# Nanobody mutations at a strand and helix site on ADP-ribosyl-(dinitrogen reductase) hydrolase

A phenylalanine on a helix, beside an N-terminal strand, marked the site that a nanobody occupied on ADP-ribosyl-(dinitrogen reductase) hydrolase from Xanthomonadales. All structures and binding effects here were computed from predicted complexes, and none was measured.

Target sequence: MDNIKISKATLDKLKSKHDLTEKDVFEAIANRSGHLLRDTREKHRTDPPTMWFVAYTNHRRLIKVCVMQRDDGIHVKTAYDANETEIIIYRVHGKPTDF

Starting nanobody, numbered sequentially along the chain: QVQLVESGGGSVQPGGSLRLSCVVSGYTDRILMMGWFRQVPGKGLEWVSGIDRKSGDTYYADSVKGRFTISQDNAKNTVYLQMNSLKPEDTAMYYCAAVIDEPELGEITLYWGKGTQVTVSS

Predicted starting complex, target first:
Amino acid sequence: MDNIKISKATLDKLKSKHDLTEKDVFEAIANRSGHLLRDTREKHRTDPPTMWFVAYTNHRRLIKVCVMQRDDGIHVKTAYDANETEIIIYRVHGKPTDF
Amino acid sequence: QVQLVESGGGSVQPGGSLRLSCVVSGYTDRILMMGWFRQVPGKGLEWVSGIDRKSGDTYYADSVKGRFTISQDNAKNTVYLQMNSLKPEDTAMYYCAAVIDEPELGEITLYWGKGTQVTVSS
């Protein structure tokens, strides 16, 4: 399995802007039941591409997690509470089994 | 540099018990959380259980609550998963994981073990 990495700068933003901790992010990664989807928005195009998914934390908070796959592991770029549109898109294309 | 080594897997009949162990080496003074995941072939990972290193708080997936118990021995850098009342649906590869603070890299990293197989069948 690939290692999962989160920079301290990313964690600081998650805490200050979204009230999320590293525990919440790792729980969502562990609880992921759907596919990773590519972020195809032009302003977010990267190499390697950013991927995203929606999953629950262990306290039933539904969050979107954005990751970038690299040769040293999977890097978490951001996470926040998923909005209704993101949940609908993810249900259709990500095909999760628990929402 | 960080290594996680699982042991204790095997074959058991339904209703039986197994105890998994995971020994962590490297950066052990920086462990924030440890836990267990499992994977059935052809399916995604499923989180099973976790333990906060400092507080000792334990967490369980609904599917294992009341049957599995996670514990730790911090002096030995070991986490355990006691699995009781095993069912055929518990058959999976079980992976140990550790969340480690790496301040020199400015990162927090989740490391995985190589897994230990648990098979529950008649």

At the start, the binder's CDR3 paired backbone to backbone with target Ile4, Ile6 and Lys8, while its Val99, Ile108 and Leu110 surrounded target Phe26. Each trial mutated the running best and was compared with it.

## Trial 1: glutamate 107 to isoleucine

Changing glutamate 107 to isoleucine in CDR3 gave a predicted loss. Isoleucine kept the packing on target Lys5 and Ile6 and reached Ser7, but could not form glutamate's salt bridge with Lys5. Binder Glu102 also lost its bridge, and Ile108 left target Glu22 and Phe26, so the cost may have been partly indirect.

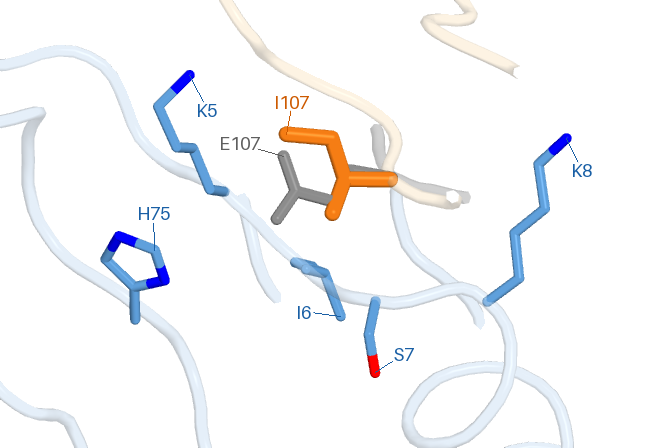
Glutamate 107 (gray, old) to isoleucine (orange, new), with target Lys5, Ile6, Ser7, Lys8 and His75 in blue. In every panel, a dashed line is a polar contact in that particular model; the description keeps to bonds found in a majority of the models.

## Trial 2: aspartate 101 to glycine, leucine 110 to serine

Aspartate 101 to glycine with leucine 110 to serine, both in CDR3, was predicted to be severely damaging. The complex could not be modelled reliably. Aspartate had formed a salt bridge with target Lys8 and leucine had covered Ile4 and Phe26; either removal could have mattered.

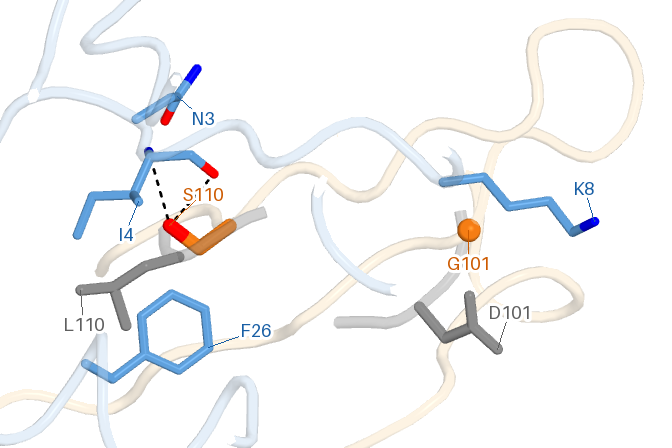
Aspartate 101 to glycine and leucine 110 to serine, with target Asn3, Ile4, Lys8 and Phe26.

## Trial 3: valine 99 to alanine

Valine 99 to alanine in CDR3 was expected to hurt binding and left the binder's placement uncertain. Valine had rested against target Phe26, which alanine's single methyl group probably covered less well.

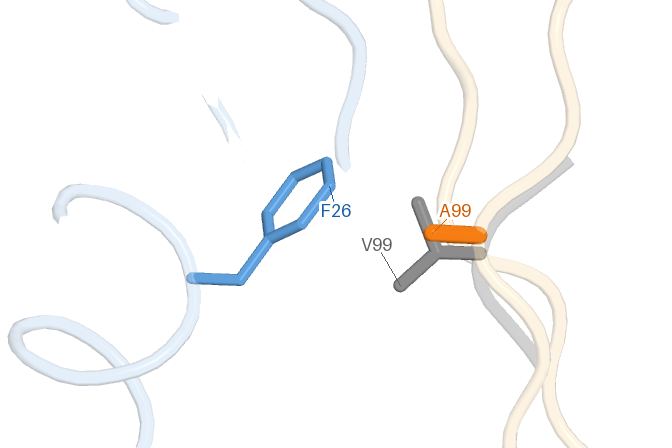
Valine 99 to alanine, with target Phe26.

## Trial 4: glycine 106 to aspartate

Glycine 106 to aspartate in CDR3 was predicted to be tolerated, with no clear change. The backbone hydrogen bond to target Lys8 persisted, and aspartate added packing there but no salt bridge. Binder Met33 lost contact with target Lys23. The mutation was not retained.

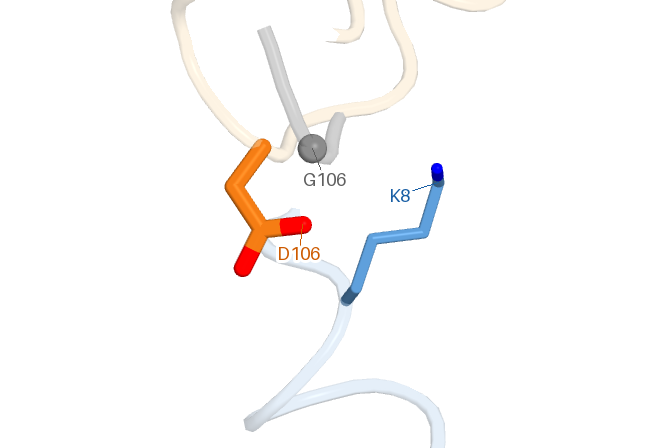
Glycine 106 to aspartate, with target Lys8.

## Trial 5: leucine 110 to isoleucine

A predicted loss followed from leucine 110 to isoleucine, and no dependable binding mode emerged. Isoleucine is similarly hydrophobic but branches nearer the backbone, a shape that may have fitted poorly between target Ile4 and Phe26.

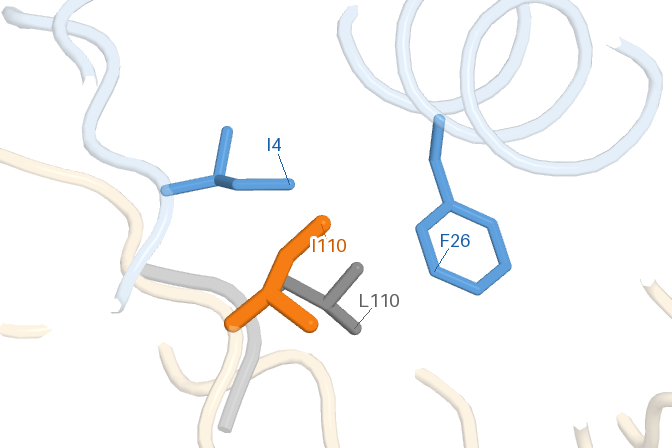
Leucine 110 to isoleucine, with target Ile4 and Phe26.

## Trial 6: leucine 32 to methionine, leucine 110 to isoleucine

Combining leucine 32 to methionine in CDR1 with leucine 110 to isoleucine was predicted to be damaging, again without a reliable complex. Leu32 had only grazed target Glu22, and methionine did not rescue the loss seen with Ile110 alone.

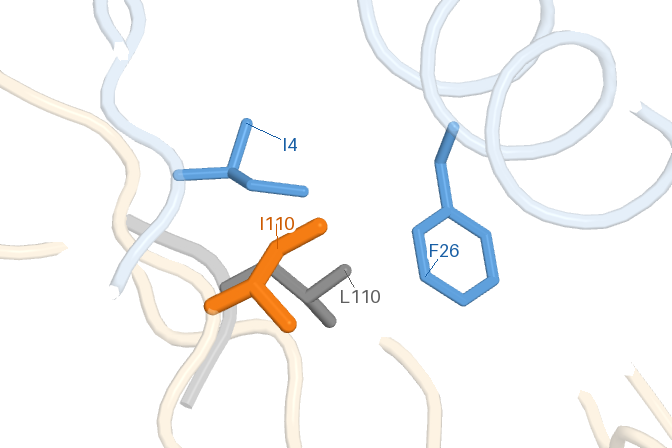
Leucine 110 to isoleucine, with target Ile4 and Phe26.

## Trial 7: leucine 110 to phenylalanine

Leucine 110 to phenylalanine was expected to hurt. The ring kept leucine's contacts and added target Ile6, while framework Leu45 gained backbone bonds to target Ala30 and Asn31. However, binder Ile108 lost its packing on target Lys8 and Phe26, and Met33 left target Lys23, suggesting that the extra bulk shifted the binder.

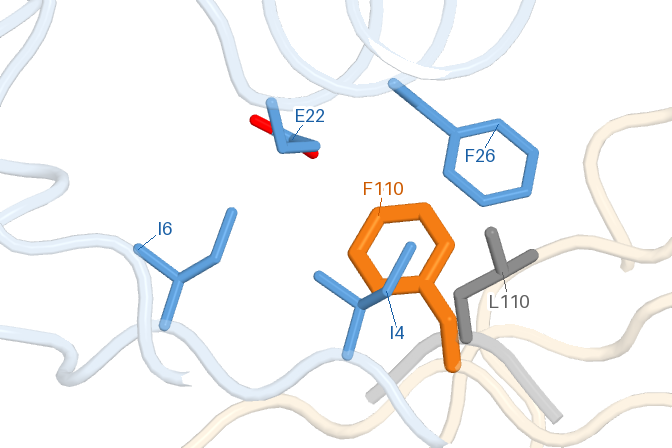
Leucine 110 to phenylalanine, with target Ile4, Ile6, Glu22 and Phe26.

## Trial 8: valine 99 to leucine, leucine 110 to serine

Valine 99 to leucine with leucine 110 to serine produced a predicted loss. Leu99 reached target Glu22 as well as Phe26, and Ser110 kept its contacts while adding a hydrogen bond to the target's Ile4 backbone. These apparently did not offset binder Ile108 leaving Phe26 and framework Trp112 losing its bond to target Asp2.

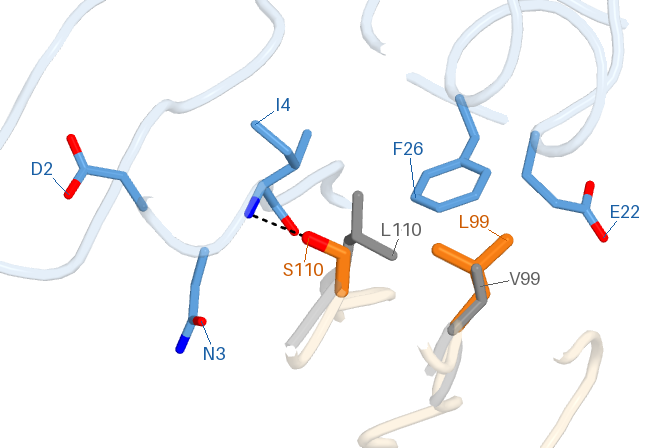
Valine 99 to leucine and leucine 110 to serine, with target Asp2, Asn3, Ile4, Glu22 and Phe26.

## Trial 9: glutamate 107 to alanine, isoleucine 108 to aspartate

Glutamate 107 to alanine with isoleucine 108 to aspartate gave a large predicted loss and an unresolved binding mode. Alanine removed the charge that had paired with target Lys5. Aspartate put a charge where isoleucine had packed on target Leu11, Glu22 and Phe26, plausibly a poor match, though the effects were not separated.

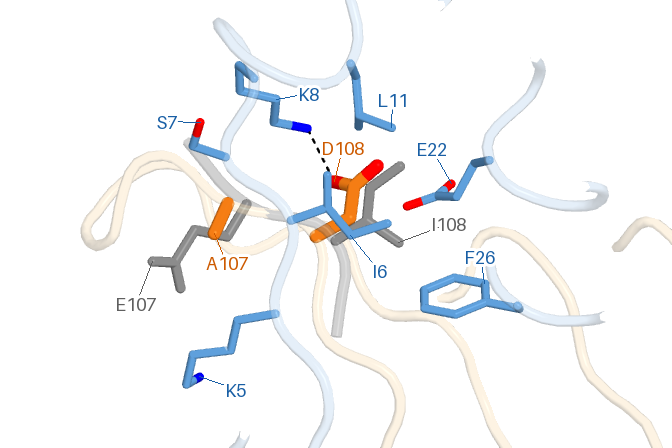
Glutamate 107 to alanine and isoleucine 108 to aspartate, with target Lys5 to Lys8, Leu11, Glu22 and Phe26.

## Trial 10: tyrosine 111 to histidine

Tyrosine 111 to histidine in CDR3 was predicted to be damaging, with no trustworthy placement. Tyrosine had lain against target Asn3, and the smaller ring may have supported that contact less well.

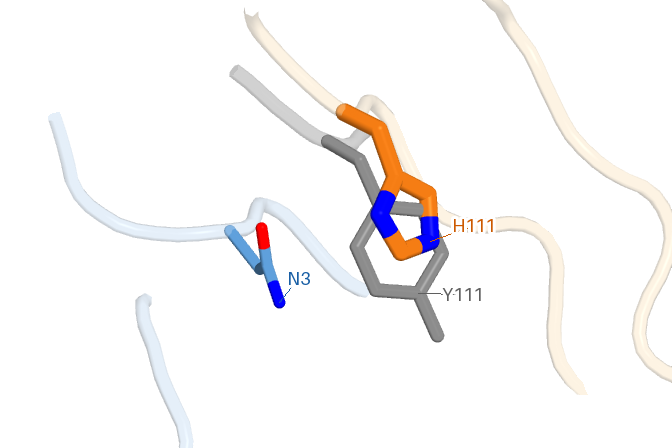
Tyrosine 111 to histidine, with target Asn3.

## Trial 11: aspartate 101 to leucine

Aspartate 101 to leucine was expected to hurt. The salt bridge with target Lys8 vanished, leucine found no stable partner, and binder Ile108 also left Lys8. The negative charge probably helped hold this lysine in place.

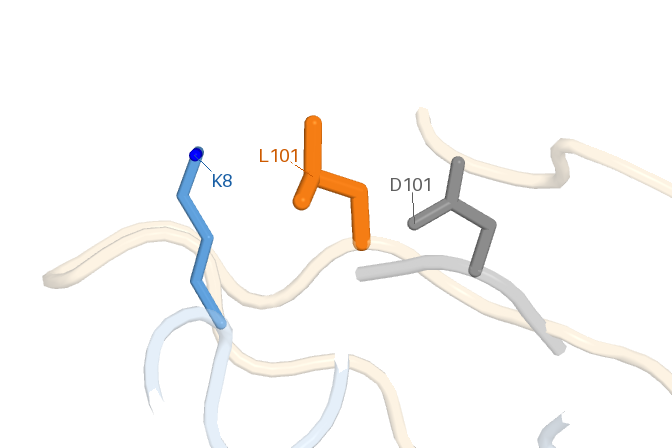
Aspartate 101 to leucine, with target Lys8.

## Trial 12: threonine 109 to isoleucine

Threonine 109 to isoleucine in CDR3 gave a predicted gain and became the running best. Packing on target Asn3 and Lys5 remained, but threonine's hydrogen bond to Lys5 disappeared, as did the salt bridges from binder Glu102 and Glu107. The contacts did not explain the gain, although isoleucine generally suits a strand.

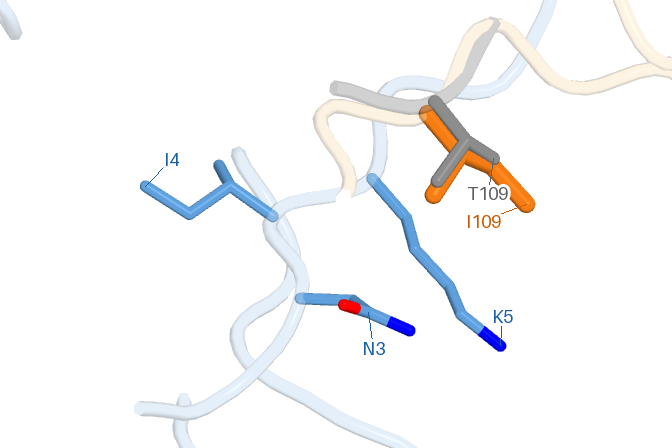
Threonine 109 to isoleucine, with target Asn3, Ile4 and Lys5.

## Trial 13: isoleucine 108 to threonine, isoleucine 109 to tyrosine

Isoleucine 108 to threonine with isoleucine 109 to tyrosine was predicted to be highly damaging, and the complex became uncertain. Threonine brought a hydroxyl to the position facing target Leu11 and Phe26, while tyrosine added bulk over Asn3 and Lys5. Either could have disturbed the strand pairing.

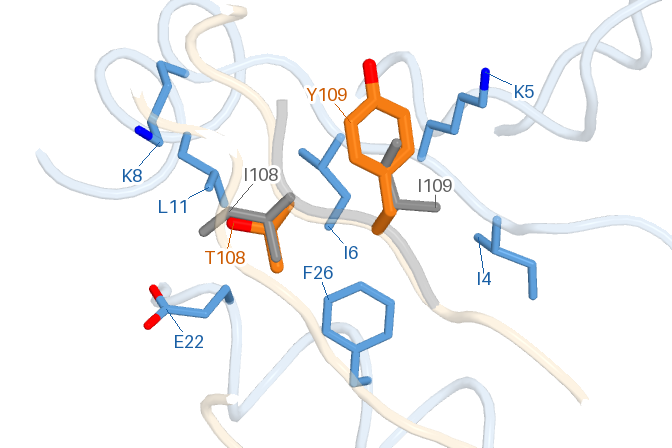
Isoleucine 108 to threonine and isoleucine 109 to tyrosine, overlaid on the earlier pose, with target Ile4, Lys5, Ile6, Lys8, Leu11, Glu22 and Phe26.

## Trial 14: leucine 32 to glycine, leucine 110 to alanine

A large predicted loss came from leucine 32 to glycine with leucine 110 to alanine, which yielded no reliable structure. Alanine offered little to pack against target Ile4 and Phe26, and glycine may have loosened CDR1 near target Glu22.

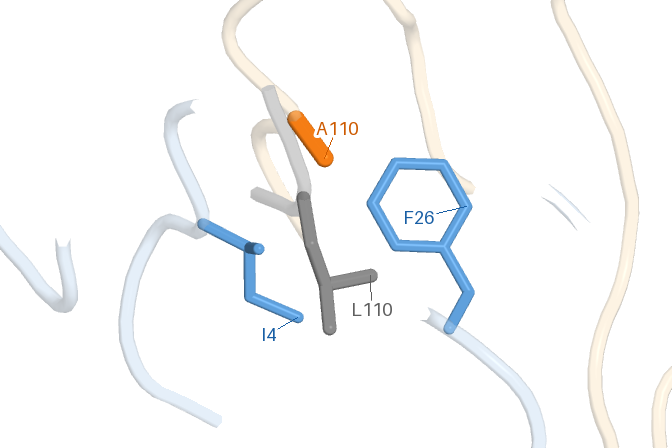
Leucine 110 to alanine, with target Ile4 and Phe26.

## Trial 15: tyrosine 111 to phenylalanine

Tyrosine 111 to phenylalanine was expected to hurt badly and left the binding mode in doubt. Only a hydroxyl was removed, and tyrosine's one interaction with the target, packing on Asn3, did not account for so large an effect.

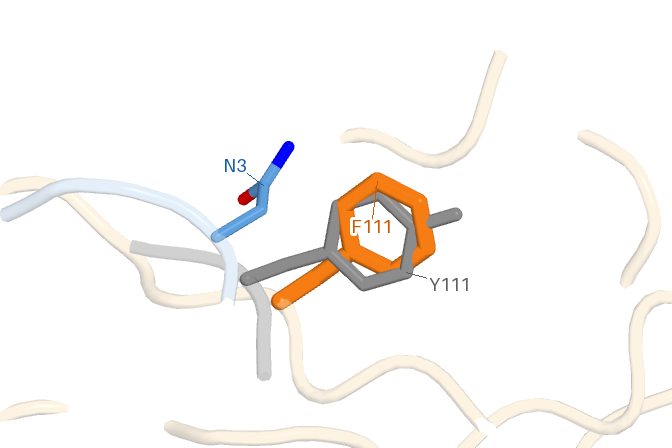
Tyrosine 111 to phenylalanine, with target Asn3.

## Trial 16: tyrosine 59 to tryptophan, glycine 106 to glutamine

Tyrosine 59 to tryptophan in CDR2 with glycine 106 to glutamine gave a large predicted gain, and both were carried forward. Tryptophan traded a hydrogen bond to target Lys23 for packing on Lys23 and Asn58. Glutamine kept the backbone bond to target Lys8 and packed against it, while binder Leu110 stopped packing on target Ile4. Added surface may have helped, but neither mutation was tested alone.

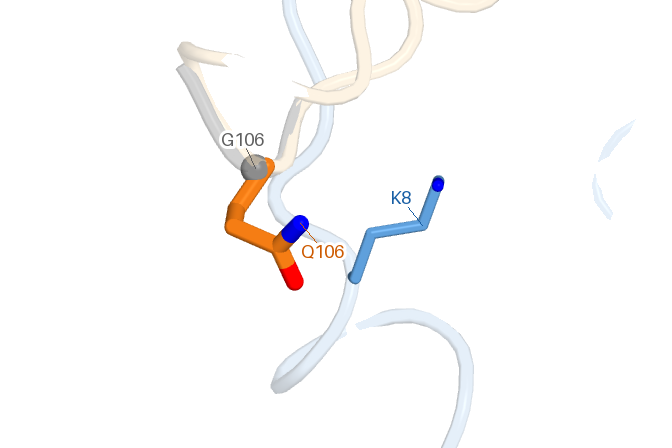
Glycine 106 to glutamine, with target Lys8.

## Trial 17: aspartate 52 to glutamate, leucine 110 to aspartate

Aspartate 52 to glutamate in CDR2 with leucine 110 to aspartate was predicted to be severely damaging, leaving no credible complex. Asp52 had by then formed a salt bridge with target Lys23. Glutamate preserved that charge, whereas Asp110 introduced one beside target Phe26, chemically the likelier problem.

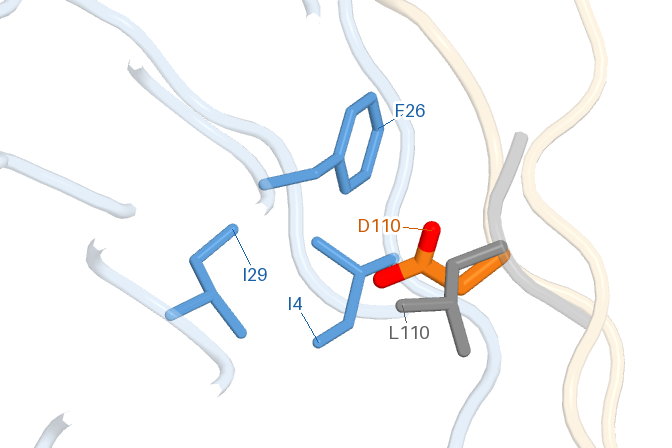
Leucine 110 to aspartate, overlaid on the earlier pose, with target Ile4, Phe26 and Ile29.

## Trial 18: glutamate 107 to tyrosine, isoleucine 108 to valine

Glutamate 107 to tyrosine with isoleucine 108 to valine was predicted to be advantageous and became the running best. Glutamate had already lost its salt bridge, and tyrosine extended its packing from target Lys5, Ile6 and Ser7 to His75. Valine kept the backbone bond to Ile6 and the packing on Lys8, Leu11 and Phe26; it left target Glu22, where binder Leu32 now packed. Credit could not be divided between the two.

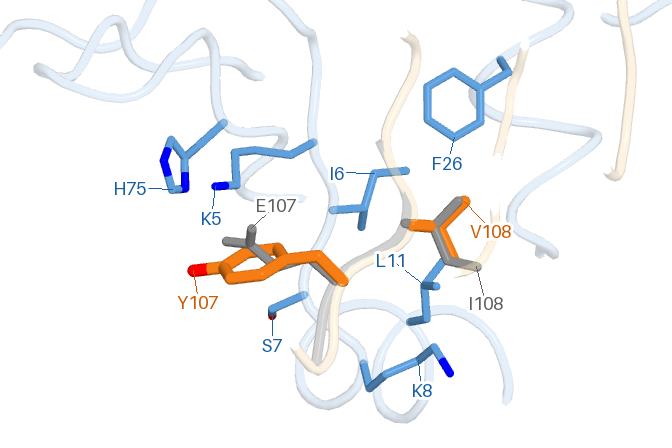
Glutamate 107 to tyrosine and isoleucine 108 to valine, with target Lys5 to Lys8, Leu11, Phe26 and His75.

## Trial 19: aspartate 52 to glutamate, valine 99 to isoleucine

Aspartate 52 to glutamate with valine 99 to isoleucine gave a predicted loss. Both side chains grew by one carbon, keeping the salt bridge with target Lys23 and the packing on Phe26, respectively. The contacts offered no explanation.

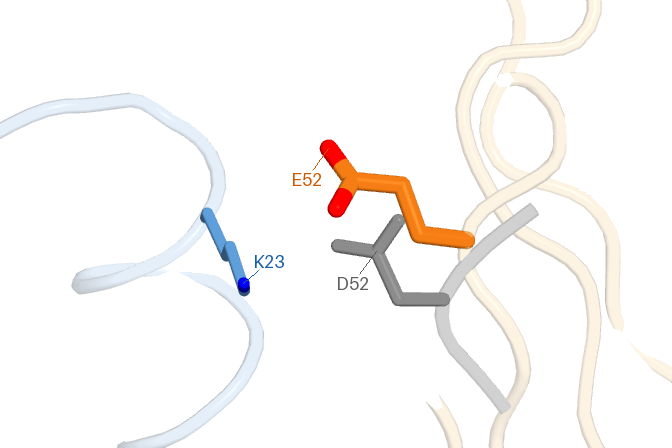
Aspartate 52 to glutamate, with target Lys23.

## The resulting design

The overall best came from trial 18 and carried Trp59, Gln106, Tyr107, Val108 and Ile109. Its interface was modelled confidently, with a large predicted gain over the start.

Final sequence: QVQLVESGGGSVQPGGSLRLSCVVSGYTDRILMMGWFRQVPGKGLEWVSGIDRKSGDTWYADSVKGRFTISQDNAKNTVYLQMNSLKPEDTAMYYCAAVIDEPELQYVILYWGKGTQVTVSS

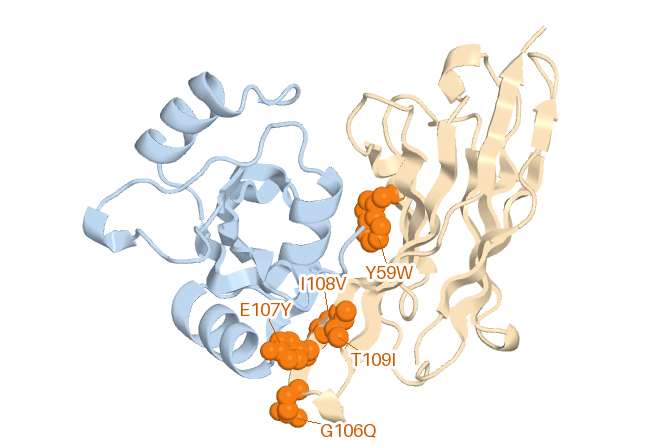
The final complex, with the target pale blue, the binder pale orange and the mutated side chains as orange spheres.

## What the predictions favored

The predictions favored a CDR3 whose positions 106, 108 and 110 paired with the backbone of target Lys8, Ile6 and Ile4. Around target Phe26 they preferred medium-sized aliphatic side chains: valine at 99, valine or isoleucine at 108, and leucine at 110. Aspartates at 52 and 101 matched target Lys23 and Lys8, and framework residues covered target Met1 and Ala30.

Along the rest of the strand, isoleucine was favored at 109 and tyrosine at 111. Trp59, Gln106 and Tyr107 added packing, although each was supported only as part of a pair. The predictions argued against small or polar residues facing Phe26, removing the charge at 101, and even conservative replacements of Leu110 or Tyr111.